Client: This site on an ASCH domain-containing protein from Bacteroidales mixes tyrosines with lysines and arginines. How does a small helical binder cover the rings while accommodating all that positive charge?

The target sequence is: MKLPNDTLYLPIKQVYFDQIIAGTKKEELREIKMGITANKYLQRVMDDNGNPVKDTNDTEGYVRDLEHTDPNVSKYWIDDYNNGHFPFKPYPYTKLYLAVGYAKERDTALVEIDGYRFIPEMIRADKYAFWVIAYHIGKVLEVHRK

The starting minibinder is: MLSPEDQEELAELFEDLVEEQGMDPVSGIYTADDLEGQAQLRDRFGPAFDELHRRVRAERAARRR

Computed backbone of the complex, before any changes:
Amino acid sequence: MKLPNDTLYLPIKQVYFDQIIAGTKKEELREIKMGITANKYLQRVMDDNGNPVKDTNDTEGYVRDLEHTDPNVSKYWIDDYNNGHFPFKPYPYTKLYLAVGYAKERDTALVEIDGYRFIPEMIRADKYAFWVIAYHIGKVLEVHRK
Amino acid sequence: MLSPEDQEELAELFEDLVEEQGMDPVSGIYTADDLEGQAQLRDRFGPAFDELHRRVRAERAARRR
Repeated sequence: MKLPNDTLYLPIKQVYFDQIIAGTKKEELREIKMGITANKYLQRVMDDNGNPVKDTNDTEGYVRDLEHTDPNVSKYWIDDYNNGHFPFKPYPYTKLYLAVGYAKERDTALVEIDGYRFIPEMIRADKYAFWVIAYHIGKVLEVHRK
Repeated sequence: MLSPEDQEELAELFEDLVEEQGMDPVSGIYTADDLEGQAQLRDRFGPAFDELHRRVRAERAARRR
């Protein structure tokens, strides 16, 4: 499956798919885990010379694993990064291609992203810190029901 | 035997399945089963899915605690 570079493919459960189409779900939230999942959502910030920007402790330019870090240290990193010291930024996707499941014939939709935020946050409800990206959903452009 | 295009598509969809299921990176064991998604990929891609699934599970299981 080939998608334009400005379009992010996301598998999604039917209930959330239906909410997006109905207009009752305004944001799609994704947890970003260290490693290949981060590469799907985030790119390195580059300086004017084309070199990756580094924070004080970023010798290899990787997204820090907040889930497996002491919560007080995670809070410090989140605060530091929210003050502008985060060496990553989201890819500038303008659309989501949503698919319910993995069958060849399945419900799909193409929706606009009319805003997004990547703010490293500690999510208190599950007692763990992790990176979250939120895509604010704009217009529903196409819908295919199986 | 899968075409190169189909092999790439399988690899991409498998990564999405793993992300959705929350595979434990230490044990290589899924933390939430999506047996329907696994069956759908198996139906589409046949033995190639089974080999990829087995290989990733073995690689993850080989990592020591």

Consultant: It begins with acidic side chains near the lysines and leucines against the tyrosines. Every structure here is a model, and every effect on binding is a computed judgment of the interface, not a measurement. Each step edits the parent sequence, meaning the best design so far.

Client: Binder G37, in helix 2, only grazes the target's loop residue Y102. What does G37Q do?

Consultant: Predicted affinity increases. The binder shifts and Q37 rests against Y102, probably supplying surface that glycine lacks. G37Q joins the parent sequence.

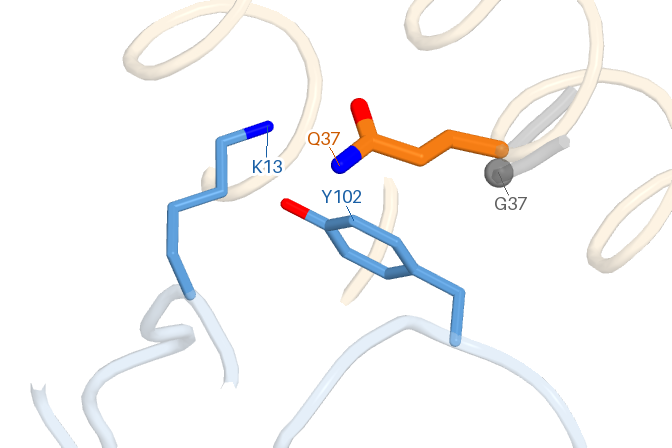
G37Q near target K13 and Y102, with the old side chain gray, the new one orange and target residues blue. In every panel, a dashed line is a polar contact in that particular model; only those that persist from model to model count as bonds in the text.

Client: Binder R44, also in helix 2, hydrogen-bonds to the backbone of target Y102 and lies against A103 and K104, close to the like charge of R106. What about R44E?

Consultant: It is predicted to bind far more weakly, and the model finds no reliable placement. Reversing the charge looks attractive, but glutamate cannot donate a hydrogen bond to a backbone carbonyl, which may matter more. R44 stays.

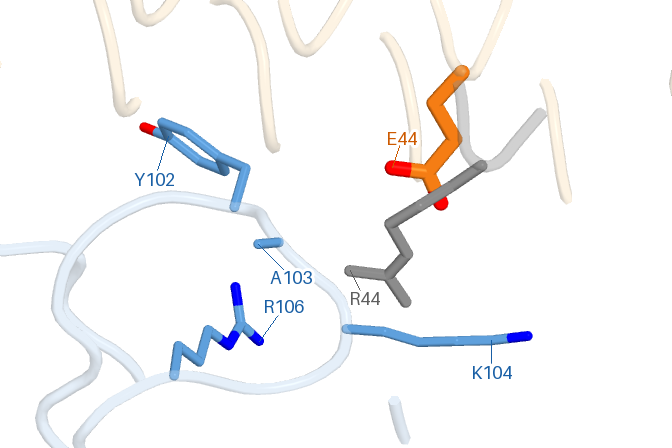
R44E with target Y102, A103, K104 and R106.

Client: In helix 1, D16 touches the target's strand residues Y9 and P11, forms a salt bridge with K40, and bonds to Y102 through its own backbone. How does D16F fare?

Consultant: It comes out behind in the prediction. The binder moves, and F16 keeps only the P11 contact. Binder E9 and E12 reach target Y9, but binder E19 loses target K40 and Y41. The ring seems a poor trade for a charge that suits the lysine, so D16 remains.

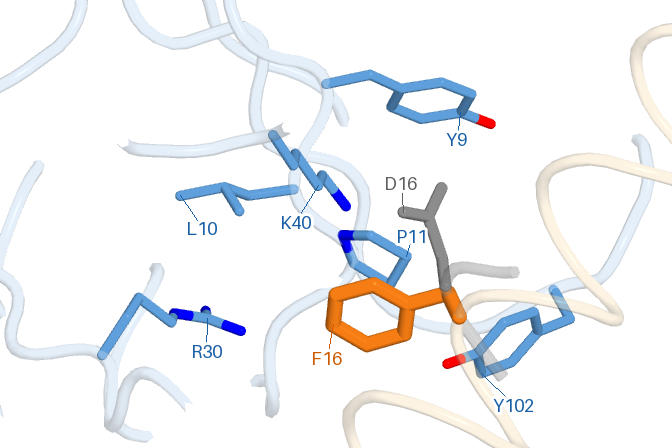
D16F with target Y9, L10, P11, R30, K40 and Y102.

Client: Binder L41, in helix 2, sits against target Y102. What happens with L41F?

Consultant: Predicted affinity decreases sharply, leaving no trustworthy binding arrangement. Phenylalanine is still nonpolar, so its bulk or flat shape is the likely trouble.

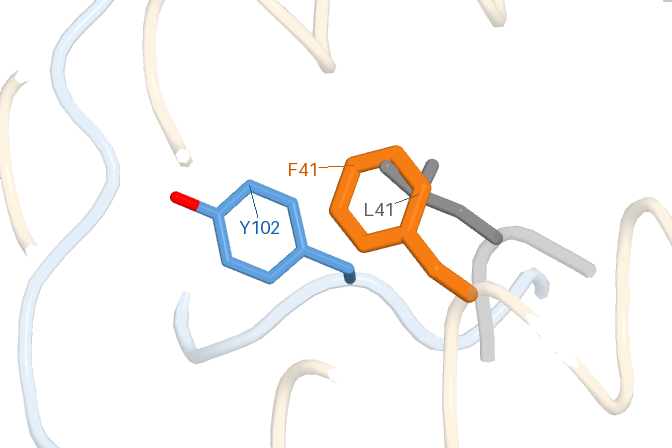
L41F beside target Y102.

Client: And L41Q, putting an amide where that leucine meets the ring?

Consultant: That is also far inferior by the score, with no dependable pose. Together, the variants suggest that this spot needs both leucine's shape and its nonpolar character. The parent sequence keeps L41.

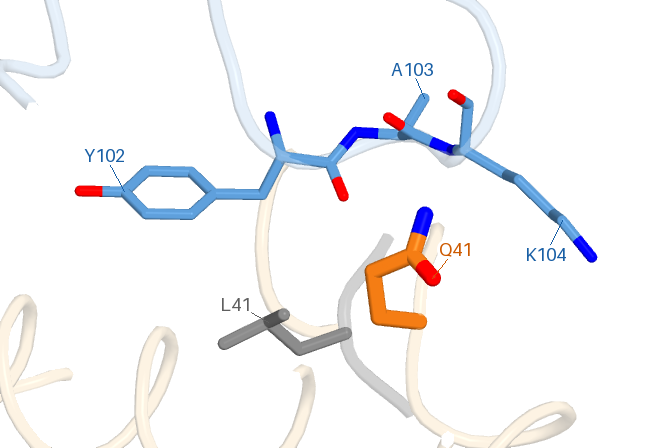
L41Q laid onto the earlier design's pose, with target Y102, A103 and K104.

Client: Back at binder R44, which lies along the target's Y102 to K104 loop, what does R44Q give?

Consultant: It is predicted to bind more weakly. Q44 retains the bond to the Y102 backbone and touches K104, but loses A103, while contacts along helix 1 rearrange. The hydrogen bond alone apparently cannot replace arginine's reach.

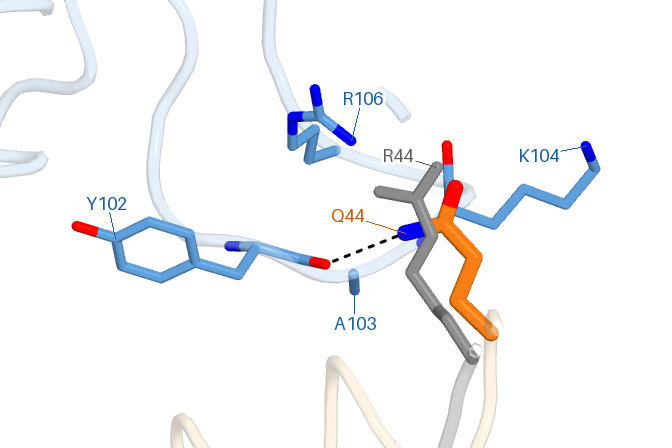
R44Q with target Y102, A103, K104 and R106.

Client: What if R44A trims that same loop-contacting side chain to a methyl group?

Consultant: Predicted affinity decreases. The binder shifts, and A44 touches only target K104. Both neutral replacements cost less than glutamate, so I infer that losing arginine hurts and adding an acid hurts further. R44 is retained.

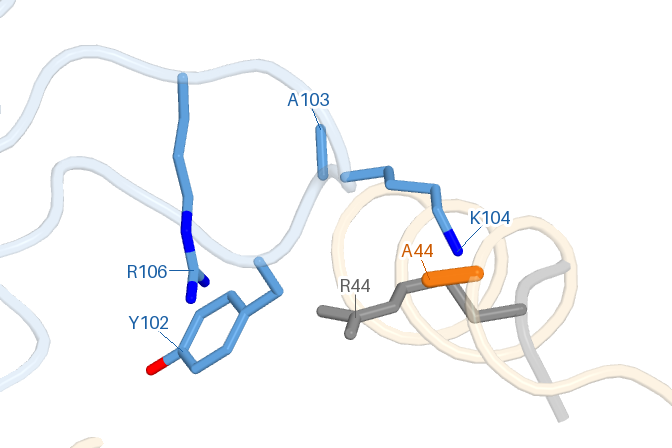
R44A with target Y102, A103, K104 and R106.

Client: Binder L17, in helix 1, presses on target Y102 and hydrogen-bonds to it through its backbone. How about L17F?

Consultant: It comes out far behind in the prediction. F17 keeps both interactions, yet the salt bridges from binder E19 to target K40 and binder E20 to target K13 disappear. The larger ring may disturb how the neighboring residues sit, and it is not kept.

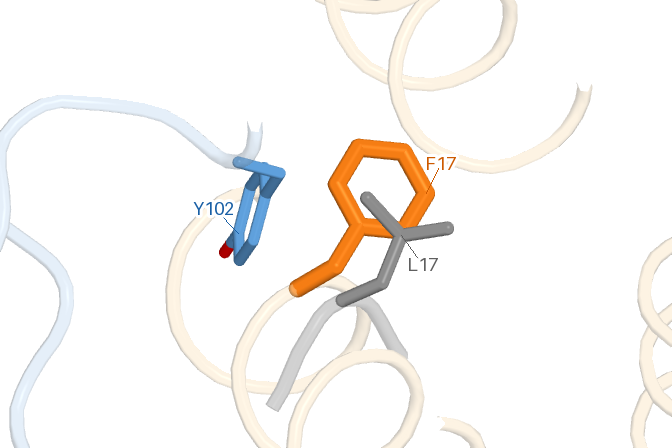
L17F beside target Y102.

Client: Binder Q40, in helix 2, lies against target Y102 and A103 and hydrogen-bonds to the backbone of both. What follows from Q40F?

Consultant: The design is predicted to bind much more weakly, and its placement becomes uncertain. A phenyl ring cannot make those bonds and may also crowd the loop. Q40 stays.

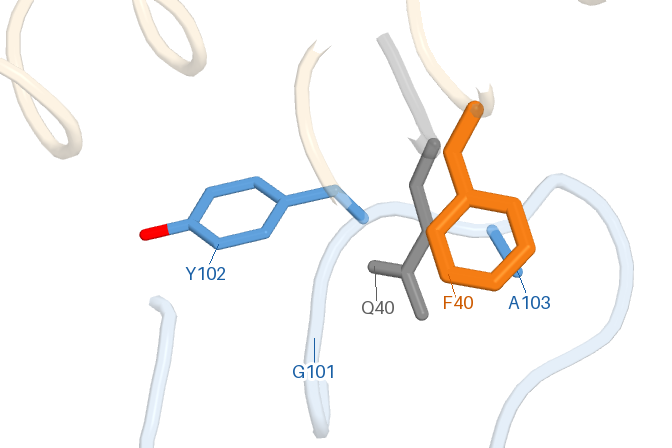
Q40F with target G101, Y102 and A103.

Client: Suppose L17E replaces the helix 1 leucine that touches target Y102 with an acid?

Consultant: Predicted affinity decreases steeply, and no convincing complex emerges. Burying a carboxylate against the ring is probably costly, even with lysines in the region. L17 remains.

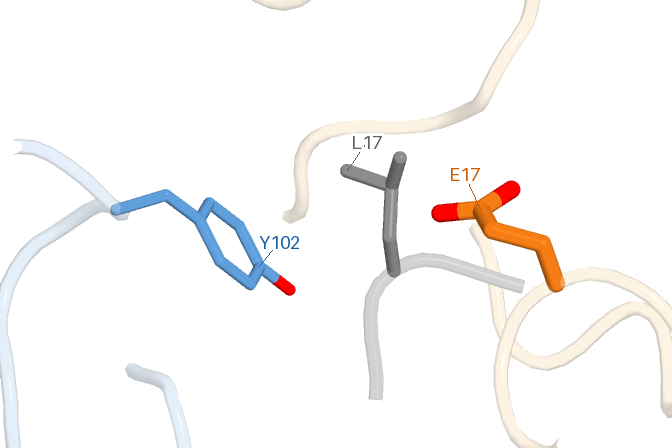
L17E laid onto the earlier design's pose, with target Y102.

Client: Binder Q21, in helix 1, has no consistent contact with the target. What does Q21N change?

Consultant: The variant is predicted to bind more tightly. N21 hydrogen-bonds to target K13, and binder E20 settles against target P11 and K13. The shorter side chain plausibly holds its amide in a better place. The parent sequence now carries G37Q and Q21N.

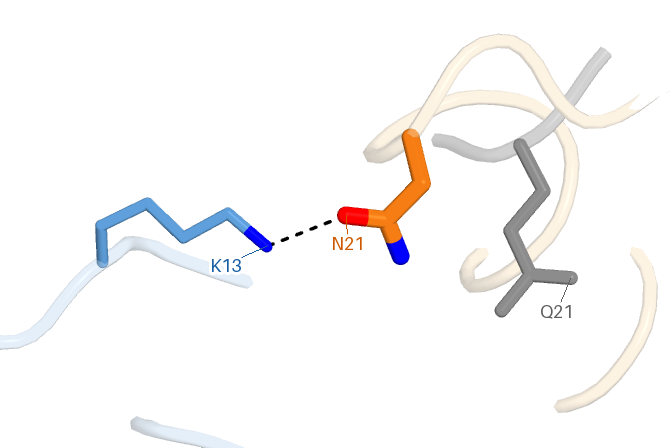
Q21N beside target K13.

Client: In this parent sequence, R44 still bonds to the target's Y102 backbone and touches A103 and K104. How does R44E fare here?

Consultant: It is again far inferior by the score, without a credible pose. The new contact in helix 1 evidently does not make up for an acid at this loop, so R44 stays.

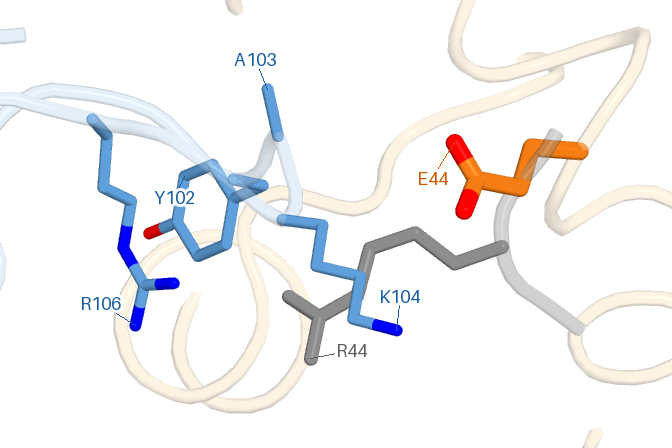
R44E laid onto the earlier design's pose, with target Y102, A103, K104 and R106.

Client: Binder E19, in helix 1, pairs with target K40 and hydrogen-bonds to Y41. What about E19V?

Consultant: It comes out behind in the prediction. The binder shifts, V19 touches target T37 instead, and binder E20 leaves target P11. Valine offers no polar group and is less comfortable in a helix, and either could contribute. E19 is kept.

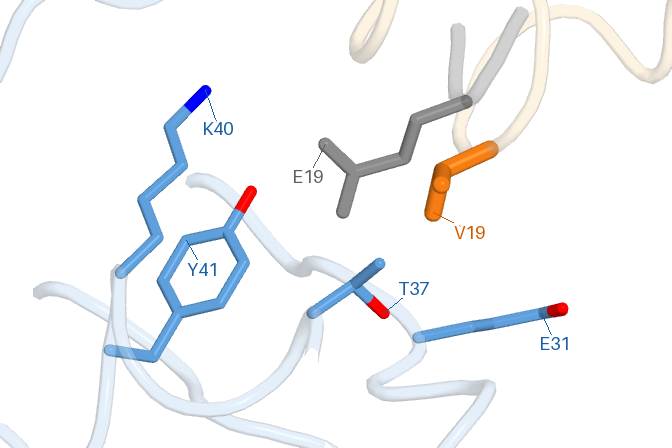
E19V with target E31, T37, K40 and Y41.

Client: Binder E15, on the same helix, makes no lasting target contact. What is the call on E15A?

Consultant: Predicted affinity decreases greatly. A15 makes no lasting contact either. Nearby hydrogen bonds reshuffle and binder E19 loses its salt bridge to target K40, but the contacts do not explain so large a drop. E15 remains.

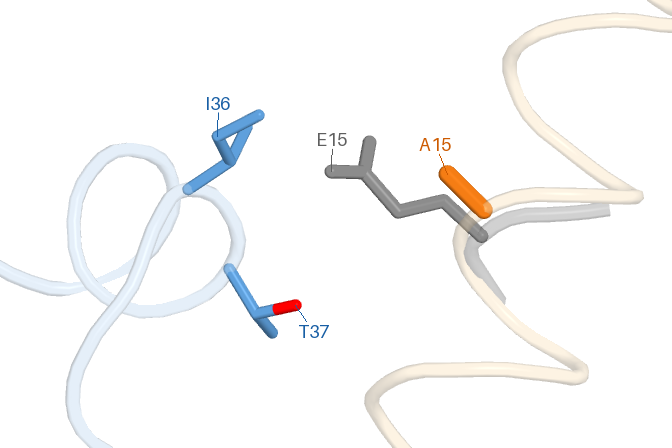
E15A with target I36 and T37.

Client: Binder E12, a turn earlier in helix 1, just brushes target M1. What does E12Y do?

Consultant: It is superior by the score. Y12 lies against target Y9 and K40 and hydrogen-bonds to the Y9 backbone. The binder shifts, and its E9 now engages target Y9 and forms a salt bridge with R106. Tyrosine's broad ring and polar tip probably suit this strand, outweighing losses that include the bridge from binder E19 to target K40. E12Y enters the parent sequence.

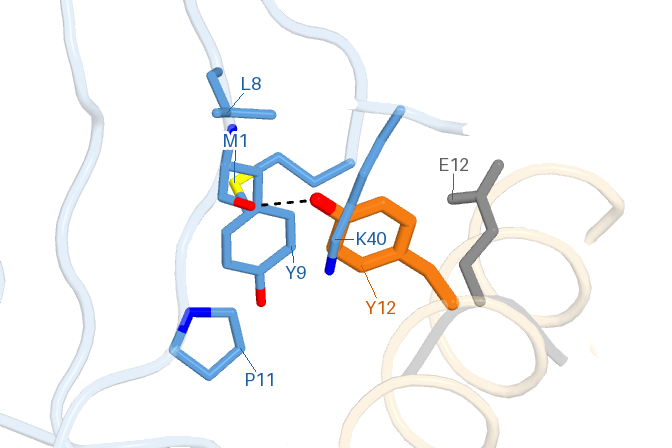
E12Y with target M1, L8, Y9, P11 and K40.

Client: Binder L17 still has its packing and backbone bond with target Y102. What happens with L17G?

Consultant: The design is predicted to bind far more weakly. The pose changes, G17 holds no stable contact, and binder D16 loses target P11 and Y102. Glycine likely leaves a gap and loosens the helix. With phenylalanine and glutamate also faring poorly, a medium-sized nonpolar side chain seems the best fit, and L17 stays.

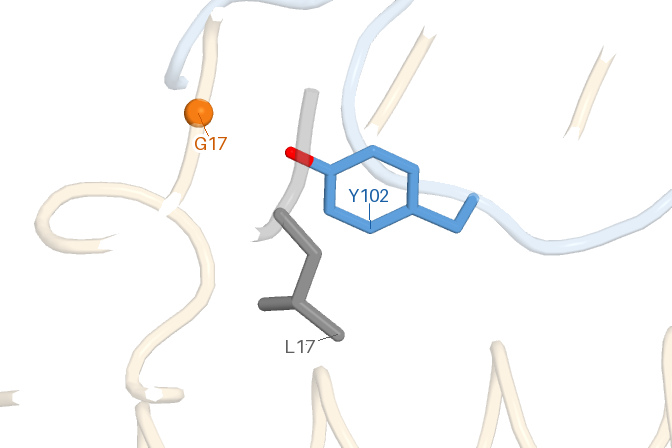
L17G beside target Y102.

Client: Which design is best overall?

Consultant: The one carrying E12Y, Q21N and G37Q. It comes out far ahead of the start in the prediction, and its interface is modelled with confidence.

Its sequence is: MLSPEDQEELAYLFEDLVEENGMDPVSGIYTADDLEQQAQLRDRFGPAFDELHRRVRAERAARRR

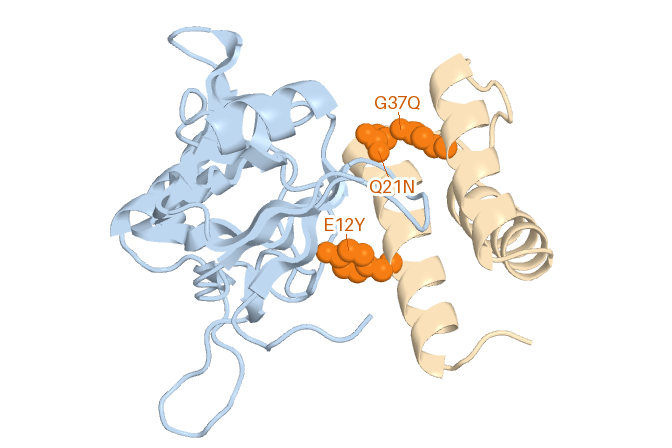
The final complex, with the target pale blue, the binder pale orange and side chains that differ from the start as orange spheres.

Client: So what does this target want from a binder?

Consultant: The predictions favor enclosing target Y102 between both helices. Binder L13, L17 and L41 provide nonpolar packing, Q37 adds cover, and Q40 and R44 hydrogen-bond to the loop's backbone. Arginine is the preferred residue tried at 44, despite target R106 nearby.

Along helix 1, they favor tyrosine at binder position 12 against target Y9, aspartate at 16 for target K40, and a short amide at 21 for target K13 and Y102. Binder E9 and E20 add polar contacts to target R106 and Y41, respectively, though neither is tested by an edit. E15 and E19 are worth keeping even without steady contacts in the final model.

They disfavor phenylalanine at binder positions 16, 17, 40 and 41, polar replacements or glycine for the leucines tested, and above all an acid at 44 chosen merely because the target is positively charged there.